A binder for this site on a class I SAM-dependent methyltransferase from Phenylobacterium sp. faces a problem of mixed chemistry. The surface is built from helices and loops in which leucine, valine, proline and aromatic side chains lie among aspartates, arginines and serines. Covering the nonpolar groups releases water, but covering a charged group is costly unless it receives a polar partner in return. The binder here is a nanobody (VHH), altered in successive steps. All structures and effects on binding are computational estimates, not measurements.

The target sequence is: MNPRSRVRTWLEIREPLERQLEPLGRAALEALDVSEGHRVLDVGCGIGGTPIALSKRVGPSGSVVGLDILPDAIDVLRGDGGNPDNVDFICGDAQRYAFSEGSFDAIFSRFGVMFFDDATGAFRNLLRALRPGGRLGFVCWRDLSENELDDLPLRAAASLLPPDLVSKTAFSGWFSFSRAESLRRILGEAGFLDVQITSRDVEVHSGSLREMVDVCTRVGAVGAILRDRPHLMRKAALALEDALRERDGPNGPELRAGVWIVTARAP

The starting nanobody sequence is: QVQLQESGGGLVQAGGSLRLSCAASGSSISDYAMGWYRQAPGKQRELVAVILSSIPFYADSVKGRFTISRDNAKNTVYLQMDSLRPEDTAVYYCNAIGLYDPNLEYWGQGTQVTVSS

Predicted complex (target, then binder):
Amino acid sequence: MNPRSRVRTWLEIREPLERQLEPLGRAALEALDVSEGHRVLDVGCGIGGTPIALSKRVGPSGSVVGLDILPDAIDVLRGDGGNPDNVDFICGDAQRYAFSEGSFDAIFSRFGVMFFDDATGAFRNLLRALRPGGRLGFVCWRDLSENELDDLPLRAAASLLPPDLVSKTAFSGWFSFSRAESLRRILGEAGFLDVQITSRDVEVHSGSLREMVDVCTRVGAVGAILRDRPHLMRKAALALEDALRERDGPNGPELRAGVWIVTARAP
Amino acid sequence: QVQLQESGGGLVQAGGSLRLSCAASGSSISDYAMGWYRQAPGKQRELVAVILSSIPFYADSVKGRFTISRDNAKNTVYLQMDSLRPEDTAVYYCNAIGLYDPNLEYWGQGTQVTVSS
């Protein structure tokens, strides 16, 4: 999906997608534990609510910079009404962006660090942006087998998914950090200390049954496989609707998300 | 690094069954999408089935007749082939594609399946 189509898709499901991801981001934000007055970089903010959540945590004496590589995503965020005065947005590639050295007290990311071409190099660049003793905190996906959020939709649609499309779909970006030992190695090689990796299971929802189906078919594994097959996607949506009806919970259908909560410190 | 060895091929009459096994060594198959391809004489190699984690996916030509499964503890992938037809005659290859790096791709040597009559 080209970058402009991705942001349009995100806009169409913005609220249900944010509902799904918010508790996962909150877990990582709590682990990072930013202080009032901190200057924080939010890496890969997309069109999500994490820059605003960070702004509330650091208060008016702190500041937040939301960074995303997608210009259209940054345009959406800048155009939102009610942005706090202490939040700025920049369009850039975190791997190569020329941050002022030591200019941030903390760096946060909600699923925005899994797509680097050279992960060690990218984290080294982020490390240079942190003050001595500054902290990094992020959330990323555990393995597919540990994520009902993707496993159930894939099983529900499995008879509709051509195996050649499944084998050719690049899942590596979503699950590139699914192995804790790889994360520890990458962060250590980049120069981070005190790397902590915690497993969390969270029941997530997107609201109504239709809203959850829309999220699963627009983003996630089924979406990635069937992106360019609208007739199969419509059939997959029906299959997901049937499967998700049995997962009803207090906040609509709920699925288990399996994530790593990762923190680390600059020397 | 991953080495794949197929077994279980052979000659069988139409309507019969065979079970193929693919034993892996050198790395855990849990890091890979495991699959079965086949190649008939004069034809291109085609994907028959793939298993992602524990979720199987099948080509239309084998749905309802073939079952792929994996046993991560034994580091082995299986293909149960039922209701075999002469057109299933082919060399069957086990394949592993890295879930975290799809440039990591490994193949077995293949096992012949021949379906007569």
């Amino acid at each position: 999906m080209n970058p402009r189509s991705r942001v349009r898709t995100w806009l169409e499901i913005r609220e249900p997608l944010e509902r799904q991801l918010e508790p996962l981001g909150r877990a990582a934000l709590e682990a990072l534990d930013v202080s009032e007055g901190h200057r924080v970089l939010d890496v890969g903010c997309g069109i999500g609510g994490t820059p605003i959540a960070l702004s509330k945590r650091v208060g008016p004496s702190g500041s937040v910079v939301g960074l995303d590589i997608l210009p259209d995503a940054i345009d959406v965020l800048r155009g939102d009404g009610g942005n706090p005065d202490n939040v700025d947005f920049i369009c850039g590639d975190a791997q190569r962006y020329a941050f002022s050295e030591g200019s941030f007290d903390a760096i946060f990311s909600r699923f925005g660090v899994m797509f680097f071409d050279d992960a060690t190099g990218a984290f080294r660049n982020l490390l240079r942006a942190l003050r001595p003793g500054g902290r990094l905190g992020f959330v990323c996906w555990r393995d597919l087998s540990e994520n009902e959020l993707d496993d159930l939709p894939l099983r529900a649609a499995a008879s509709l998914l051509p195996p050649d499309l499944v084998s050719k779909t690049a899942f590596s970006g979503w699950f590139s950090f699914s192995r804790a030992e790889s994360l520890r190695r990458i962060l250590g090689e980049a120069g981070f200390l005190d790397v902590q990796i915690t497993s969390r299971d969270v029941e997530v929802h997107s609201g109504s049954l239709r809203e959850m189906v829309d999220v699963c078919t627009r983003v996630g594994a089924v979406g990635a496989i069937l992106r360019d097959r609208p007739h199969l996607m419509r059939k997959a949506a029906l299959a997901l609707e049937d499967a998700l009806r049995e997962r009803d919970g207090p906040n609509g259908p709920e699925l288990r998300a399996g994530v790593w909560i990762v923190t680390a410190r600059a020397p | 690094q991953v080495q794949l060895q197929e077994s279980g091929g052979g000659l069988v009459q139409a309507g019969g069954s065979l079970r193929l096994s693919c034993a892996a060594s050198g790395s855990s198959i849990s890091d890979y999408a495991m699959g079965w391809y086949r190649q008939a004489p004069g034809k291109q190699r085609e994907l028959v089935a793939v298993i992602l984690s524990s979720i199987p996916f099948y080509a239309d030509s084998v749905k309802g007749r073939f079952t792929i499964s994996r046993d991560n503890a034994k580091n082995t992938v299986y293909l149960q082939m039922d209701s075999l037809r002469p057109e299933d005659t082919a060399v069957y290859y086990c394949n592993a594609i890295g879930l975290y790096d799809p440039n990591l791709e490994y193949w077995g040597q293949g096992t012949q399946v021949t379906v007569s009559s």

Residues are numbered sequentially along each chain, not by an antibody convention. In the starting model, the binder's CDR2 supplies much of the contact: Leu52 lies against target Leu144 and Phe171, Ile55 against target Asp151, Leu154 and Arg155, and Phe57 against target Ala158, Leu161, Pro163 and Val166. Binder Ser54 hydrogen bonds to target Arg155. In CDR1, Asp31 forms a salt bridge with target Arg179, while Tyr100 of CDR3 hydrogen bonds to target Asp143 and Ser178. Each step alters the binder and is compared with the best design so far.

The first step, leucine in place of Ala33 in CDR1, is predicted to stabilize the complex. Alanine makes no steady contact, whereas leucine reaches target Ser167. The longer side chain probably fills space that a methyl group leaves empty, and it is carried forward.

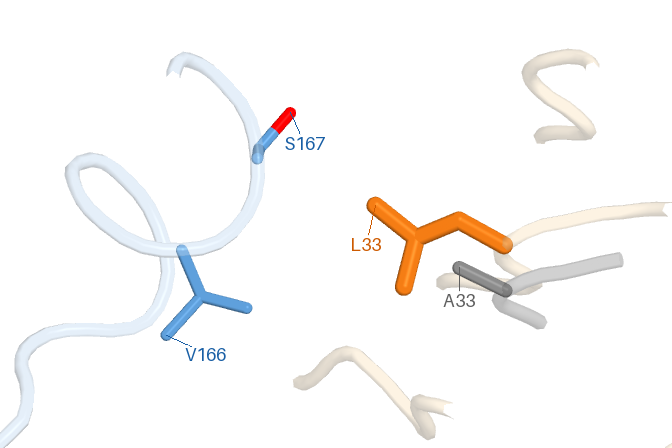
Leucine in place of Ala33 near target Val166 and Ser167, with the old side chain gray, the new one orange and target residues blue. These views use one predicted model apiece and draw its polar contacts as dashes; the text counts only contacts that most of the models share.

With glutamine in place of Glu105 in CDR3, predicted affinity increases. Neither residue has a lasting contact with the target, although binder Ser53 now meets target Leu144 and binder Tyr100 gains a hydrogen bond to the backbone of target Phe175. Removing the charge may act indirectly, but the contacts do not establish how. The glutamine is kept.

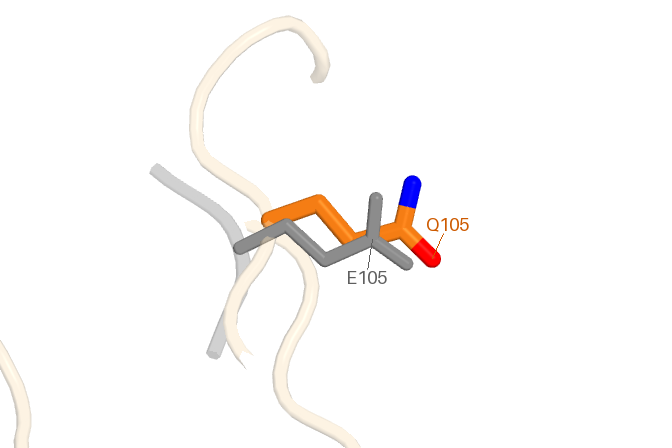
Glutamine in place of Glu105, with no target residue close enough to be drawn.

Phenylalanine in place of Tyr58 in CDR2 is predicted to be neutral. Either ring only grazes target Pro163, suggesting that the hydroxyl contributes little. The bond from binder Tyr100 to the target backbone disappears without evident cost, and Tyr58 stays.

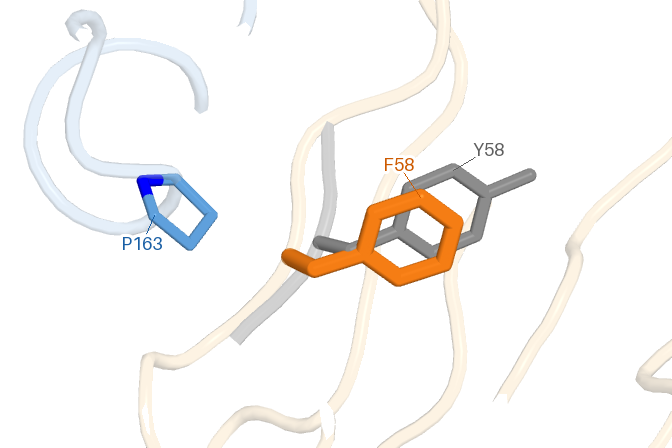
Phenylalanine in place of Tyr58, beside target Pro163.

Isoleucine in place of Ser54 in CDR2 is expected to hurt severely. Serine hydrogen bonds to target Arg155, while the variant cannot be placed on the target with confidence. A branched hydrocarbon offers arginine no polar partner and may also crowd it, so serine is retained.

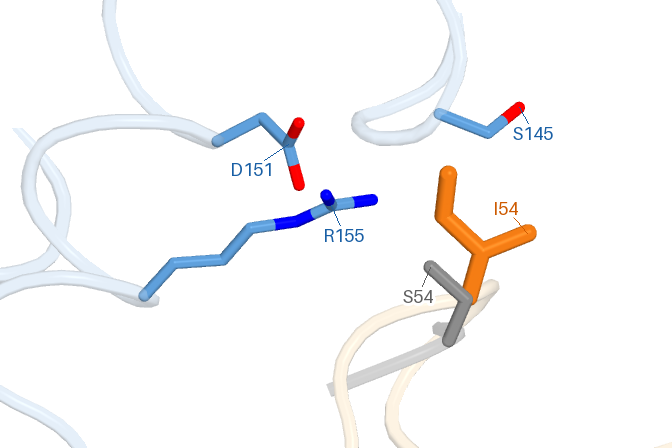
Isoleucine in place of Ser54, near target Ser145, Asp151 and Arg155.

One position earlier, tyrosine in place of Ser53 is predicted to be beneficial. Serine contacts only target Leu144, whereas tyrosine also covers Ser145 and hydrogen bonds to Asp151. A ring with a polar tip seems to suit this junction of nonpolar and acidic surface. Binder Leu47 loses contact with target Asp164, and Tyr100 again loses its bond to the target backbone, but Tyr53 joins the best design so far.

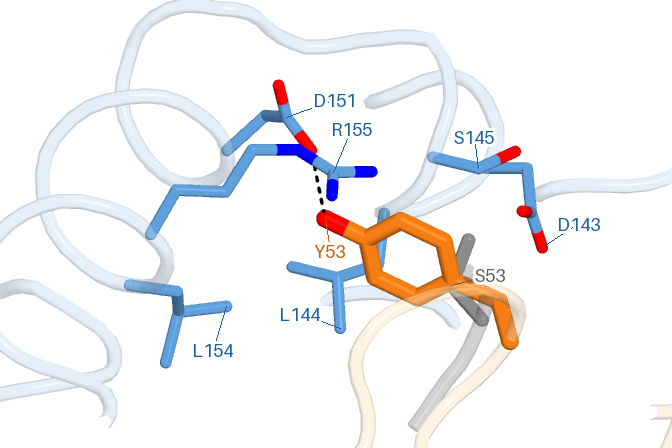
Tyrosine in place of Ser53, among target residues including Leu144, Ser145 and Asp151.

The next step combines glutamine in place of Ser54, tyrosine in place of Ala59 and histidine in place of Tyr100, and predicted affinity decreases. Gln54 only brushes target Arg155, without serine's hydrogen bond. His100 stays against target Phe175 and meets Ser176, but lacks tyrosine's bond to Ser178. Tyr59 makes fuller contact with target Pro163, while binder Leu47 regains target Asp164 and Leu52 leaves target Leu144. The lost hydrogen bonds are plausible causes, though the substitutions cannot be separated, and none is kept.

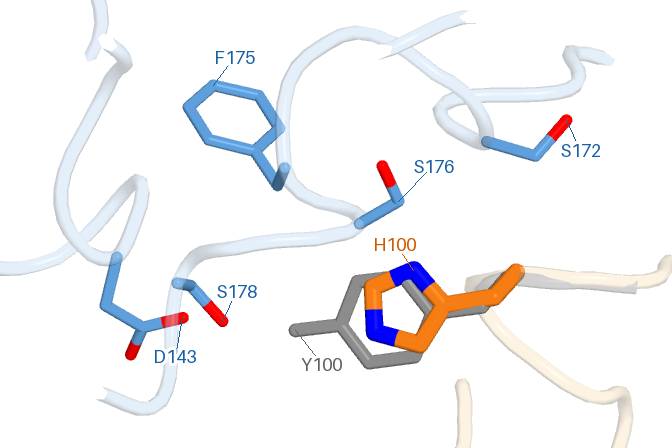
Histidine in place of Tyr100, near target Asp143, Phe175, Ser176 and Ser178.

Glutamine in place of Ser30 in CDR1 leaves predicted affinity essentially unchanged. Serine hydrogen bonds to target Arg179 in the current model, and glutamine makes no steady contact. That bond appears dispensable, perhaps because binder Asp31 can pair with the same arginine. Ser30 remains.

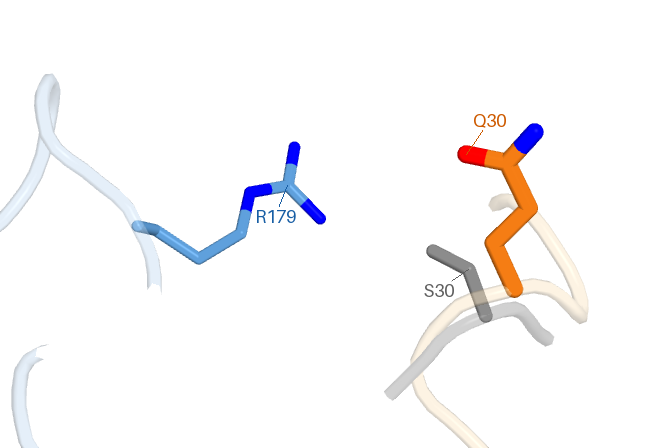
Glutamine in place of Ser30, near target Arg179.

Lysine in place of Leu104 in CDR3 is expected neither to help nor to hurt. Neither side chain engages the target steadily, which may explain why a charge is tolerated. Binder Tyr100 loses its bond to target Ser178 with no apparent penalty, so that bond alone is a weak explanation for the decline with His100. The substitution is not adopted at this step.

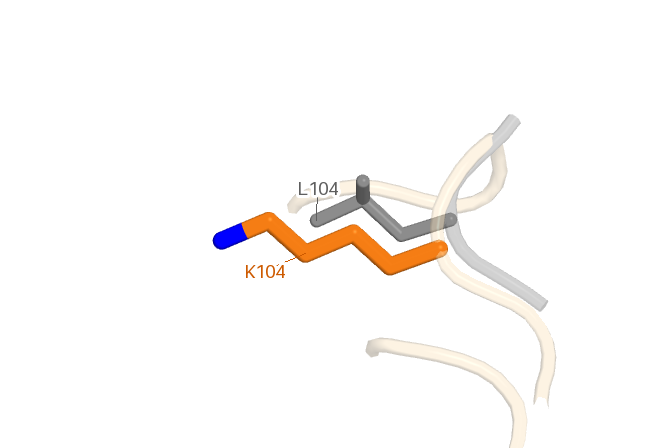
Lysine in place of Leu104, with no target residue within drawing range.

Together, valine in place of Tyr53, proline in place of Leu99 and leucine in place of Pro102 are predicted to destabilize the complex greatly. No reliable binding arrangement emerges. Valine cannot reproduce tyrosine's bond to target Asp151. Leu99 has a backbone hydrogen bond with target Ser172, which proline could disturb because it lacks an amide hydrogen. Pro102 only skims target Ala170 but may shape CDR3. Any of these could contribute, and all three substitutions are discarded.

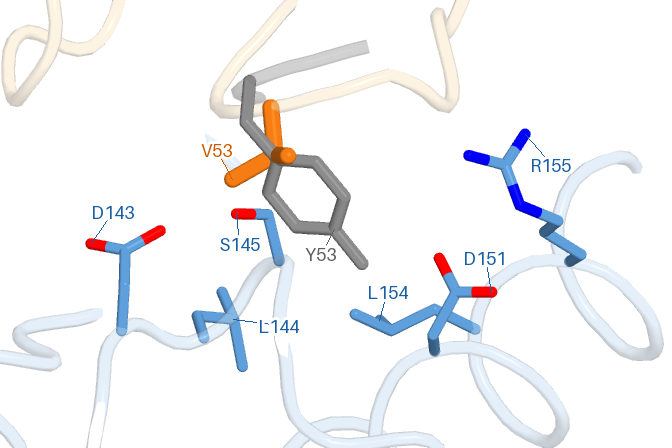
Valine in place of Tyr53, laid onto the earlier design's pose near target Leu144, Ser145 and Asp151.

Serine in place of Tyr53, aspartate in place of Phe57 and phenylalanine in place of Leu99 are, as a set, predicted to be highly deleterious. The variant's position on the target is again uncertain. Earlier designs accommodate Ser53, so that reversion is unlikely to be the whole cause. Aspartate would bring a charge to the nonpolar patch of target Ala158, Leu161, Pro163 and Val166, making it a likely suspect, although a bulkier residue 99 might also disturb the backbone bond with target Ser172. The set is rejected.

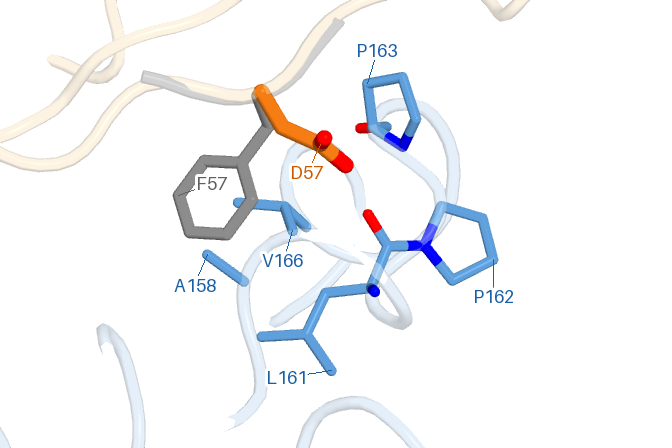
Aspartate in place of Phe57, laid onto the earlier design's pose beside target Ala158, Leu161, Pro163 and Val166.

Leucine in place of Tyr53, made alone, is expected to hurt. It preserves the contacts with target Leu144 and Ser145 but cannot hydrogen bond to Asp151. Nonpolar bulk thus appears to supply only part of what tyrosine offers, with the hydroxyl or the flat ring providing the rest. Tyrosine stays.

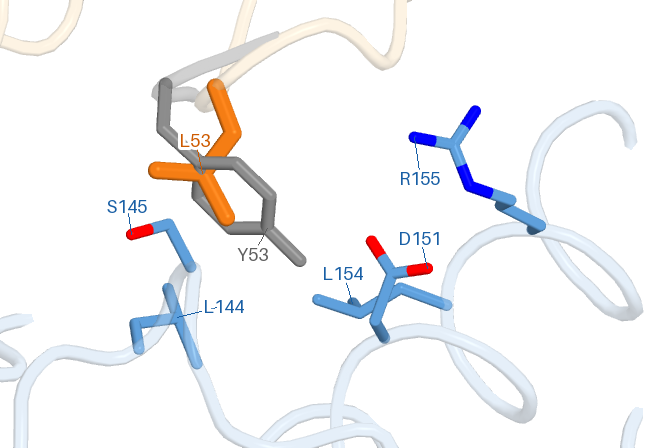
Leucine in place of Tyr53, near target Leu144, Ser145 and Asp151.

Predicted affinity increases with three CDR3 substitutions: asparagine in place of Gly98, lysine in place of Asn103 and lysine in place of Leu104. None of the old residues contacts the target steadily, and of the new ones only Asn98 grazes it, at Phe171. Elsewhere, binder Tyr53 and Leu99 settle against target Phe175 and Leu47 regains target Asp164, while Leu33 loses contact with target Val166 and Leu52 with target Leu144. A small rearrangement of the loop may be responsible. Lys104 alone is predicted to be neutral, but the individual roles within this combination are unresolved. All three are carried forward.

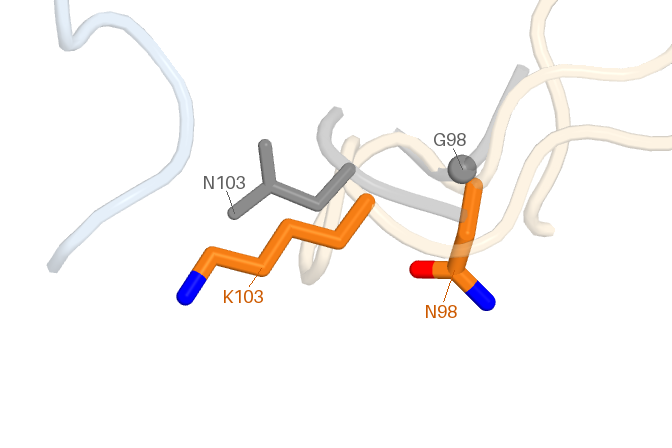
Asparagine in place of Gly98 and lysine in place of Asn103, with the old binder laid onto the new pose and no target residue near enough to draw.

Proline in place of Ala59 in CDR2 is predicted to destabilize the complex substantially. It lies more fully against target Pro163 than alanine does, but binder Leu99 loses contact with target Phe175. These changes do not readily explain so large an effect, and proline may instead strain the binder's backbone. Alanine is retained.

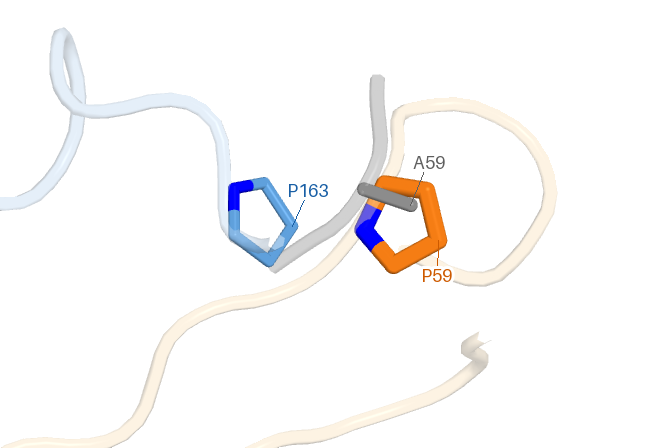
Proline in place of Ala59, beside target Pro163.

With tyrosine in place of Ser54, predicted affinity decreases sharply. The hydrogen bond to target Arg155 gives way to a marginal contact. Taken with the isoleucine and glutamine variants, this suggests that polarity alone is insufficient and that the position needs a hydroxyl on a short side chain. Ser54 is kept.

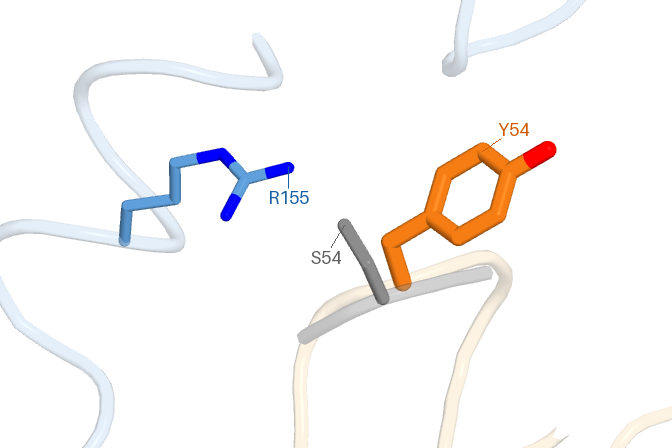
Tyrosine in place of Ser54, near target Arg155.

Tyrosine in place of Phe57 is predicted to be strongly deleterious. Both rings rest on target Ala158, Leu161, Pro163 and Val166, so the contacts alone do not distinguish them. The added hydroxyl probably crowds this nonpolar patch or is buried without a partner, a penalty that aspartate could also incur. Phenylalanine remains.

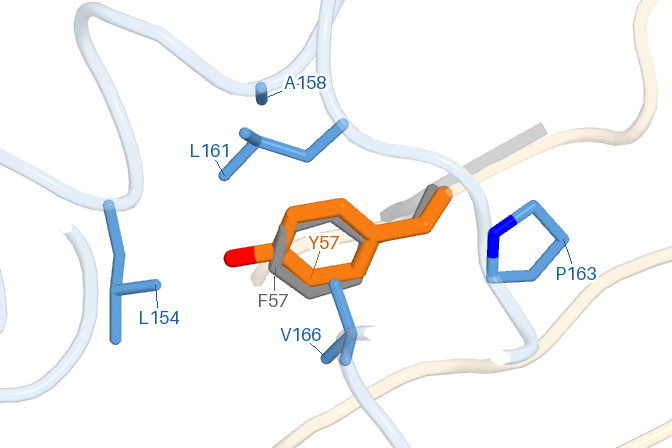
Tyrosine in place of Phe57, among target Leu154, Ala158, Leu161, Pro163 and Val166.

A step combining proline in place of Leu52, lysine in place of Tyr58 and leucine in place of Pro102 is expected to hurt greatly. The variant has no dependable modelled position. Beforehand, Leu52 only brushes target Trp174 and Phe175, Tyr58 skims target Pro163, and Pro102 lies against target Phe171. Introducing one proline and removing another could reshape both loops. Leu102 has now appeared in two poorly placed variants, but never alone, so its role is unproven. None of these substitutions is kept.

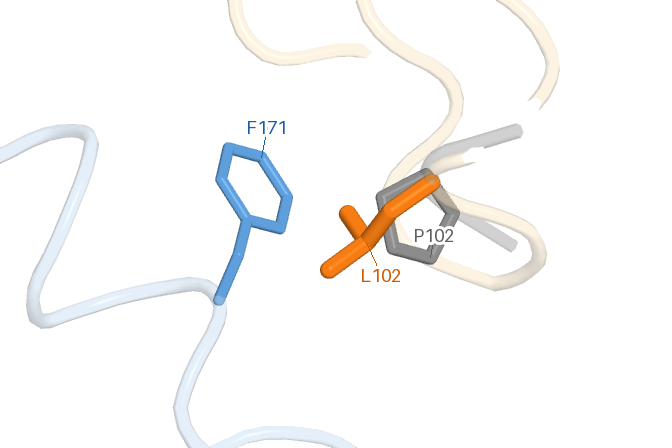
Leucine in place of Pro102, laid onto the earlier design's pose beside target Phe171.

Tyrosine in place of Leu33 brings a large decrease in predicted affinity. It keeps leucine's contacts with target Ser167 and Phe171, reaches Val166, and hydrogen bonds to the backbone of Val166 and Thr169. Binder Pro102 also gains target Ala170. However, binder Tyr53 and Leu99 lose target Phe175, and Tyr100 loses target Arg179. The larger ring may shift the nanobody, buying local contacts at the expense of others. Leucine stays.

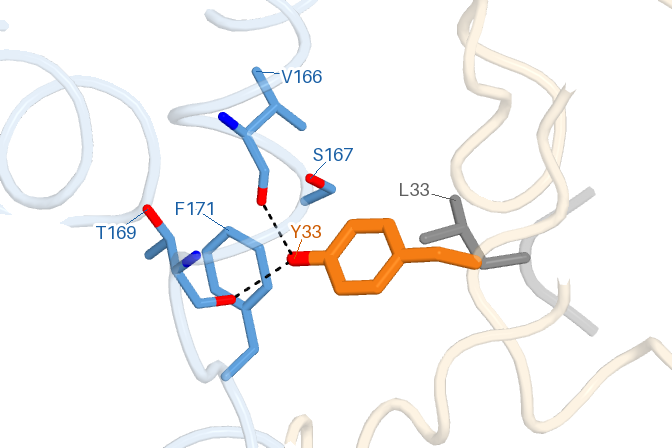
Tyrosine in place of Leu33, near target Val166, Ser167, Thr169 and Phe171.

The best design overall carries Leu33, Tyr53, Asn98, Lys103, Lys104 and Gln105. Its interface is modelled with confidence, and its predicted affinity is far higher than that of the starting nanobody.

The final sequence is: QVQLQESGGGLVQAGGSLRLSCAASGSSISDYLMGWYRQAPGKQRELVAVILYSIPFYADSVKGRFTISRDNAKNTVYLQMDSLRPEDTAVYYCNAINLYDPKKQYWGQGTQVTVSS

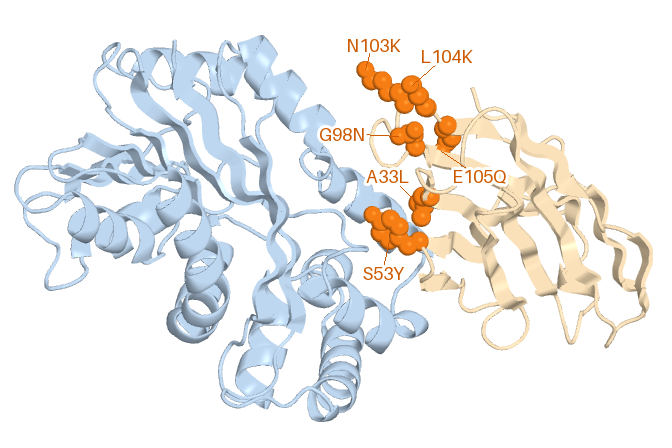
The whole final complex, with the target pale blue, the binder pale orange and the side chains that differ from the start as orange spheres.

The predictions favor a binder that matches each part of this surface in both size and polarity. Binder position 57 calls for an unsubstituted phenyl ring against target Ala158, Leu161, Pro163 and Val166, and position 54 for serine to meet target Arg155. Position 33 suits a medium-sized aliphatic side chain beside target Ser167 and Phe171. Position 53 favors tyrosine, which in the final model covers target Leu144, Ser145 and Phe175, although its earlier bond to Asp151 is not evident there.

Other contacts support the modelled interface without having been tested singly. Binder Ile97, Leu99 and Pro102 gather around target Phe171, Leu99 and Tyr100 cover target Phe175, and Ile55 rests on target Leu154 and Arg155. Binder Asp31 pairs with target Arg179, Tyr100 bonds to target Asp143, and framework Lys63 bonds to the backbone of target Ser159. The predictions argue against polar groups at binder position 57, larger residues at 54, tyrosine at 33 and proline at 59. They also warn against judging a substitution by its own contacts, since added contacts can accompany a lower predicted affinity and changes away from the target can accompany a higher one.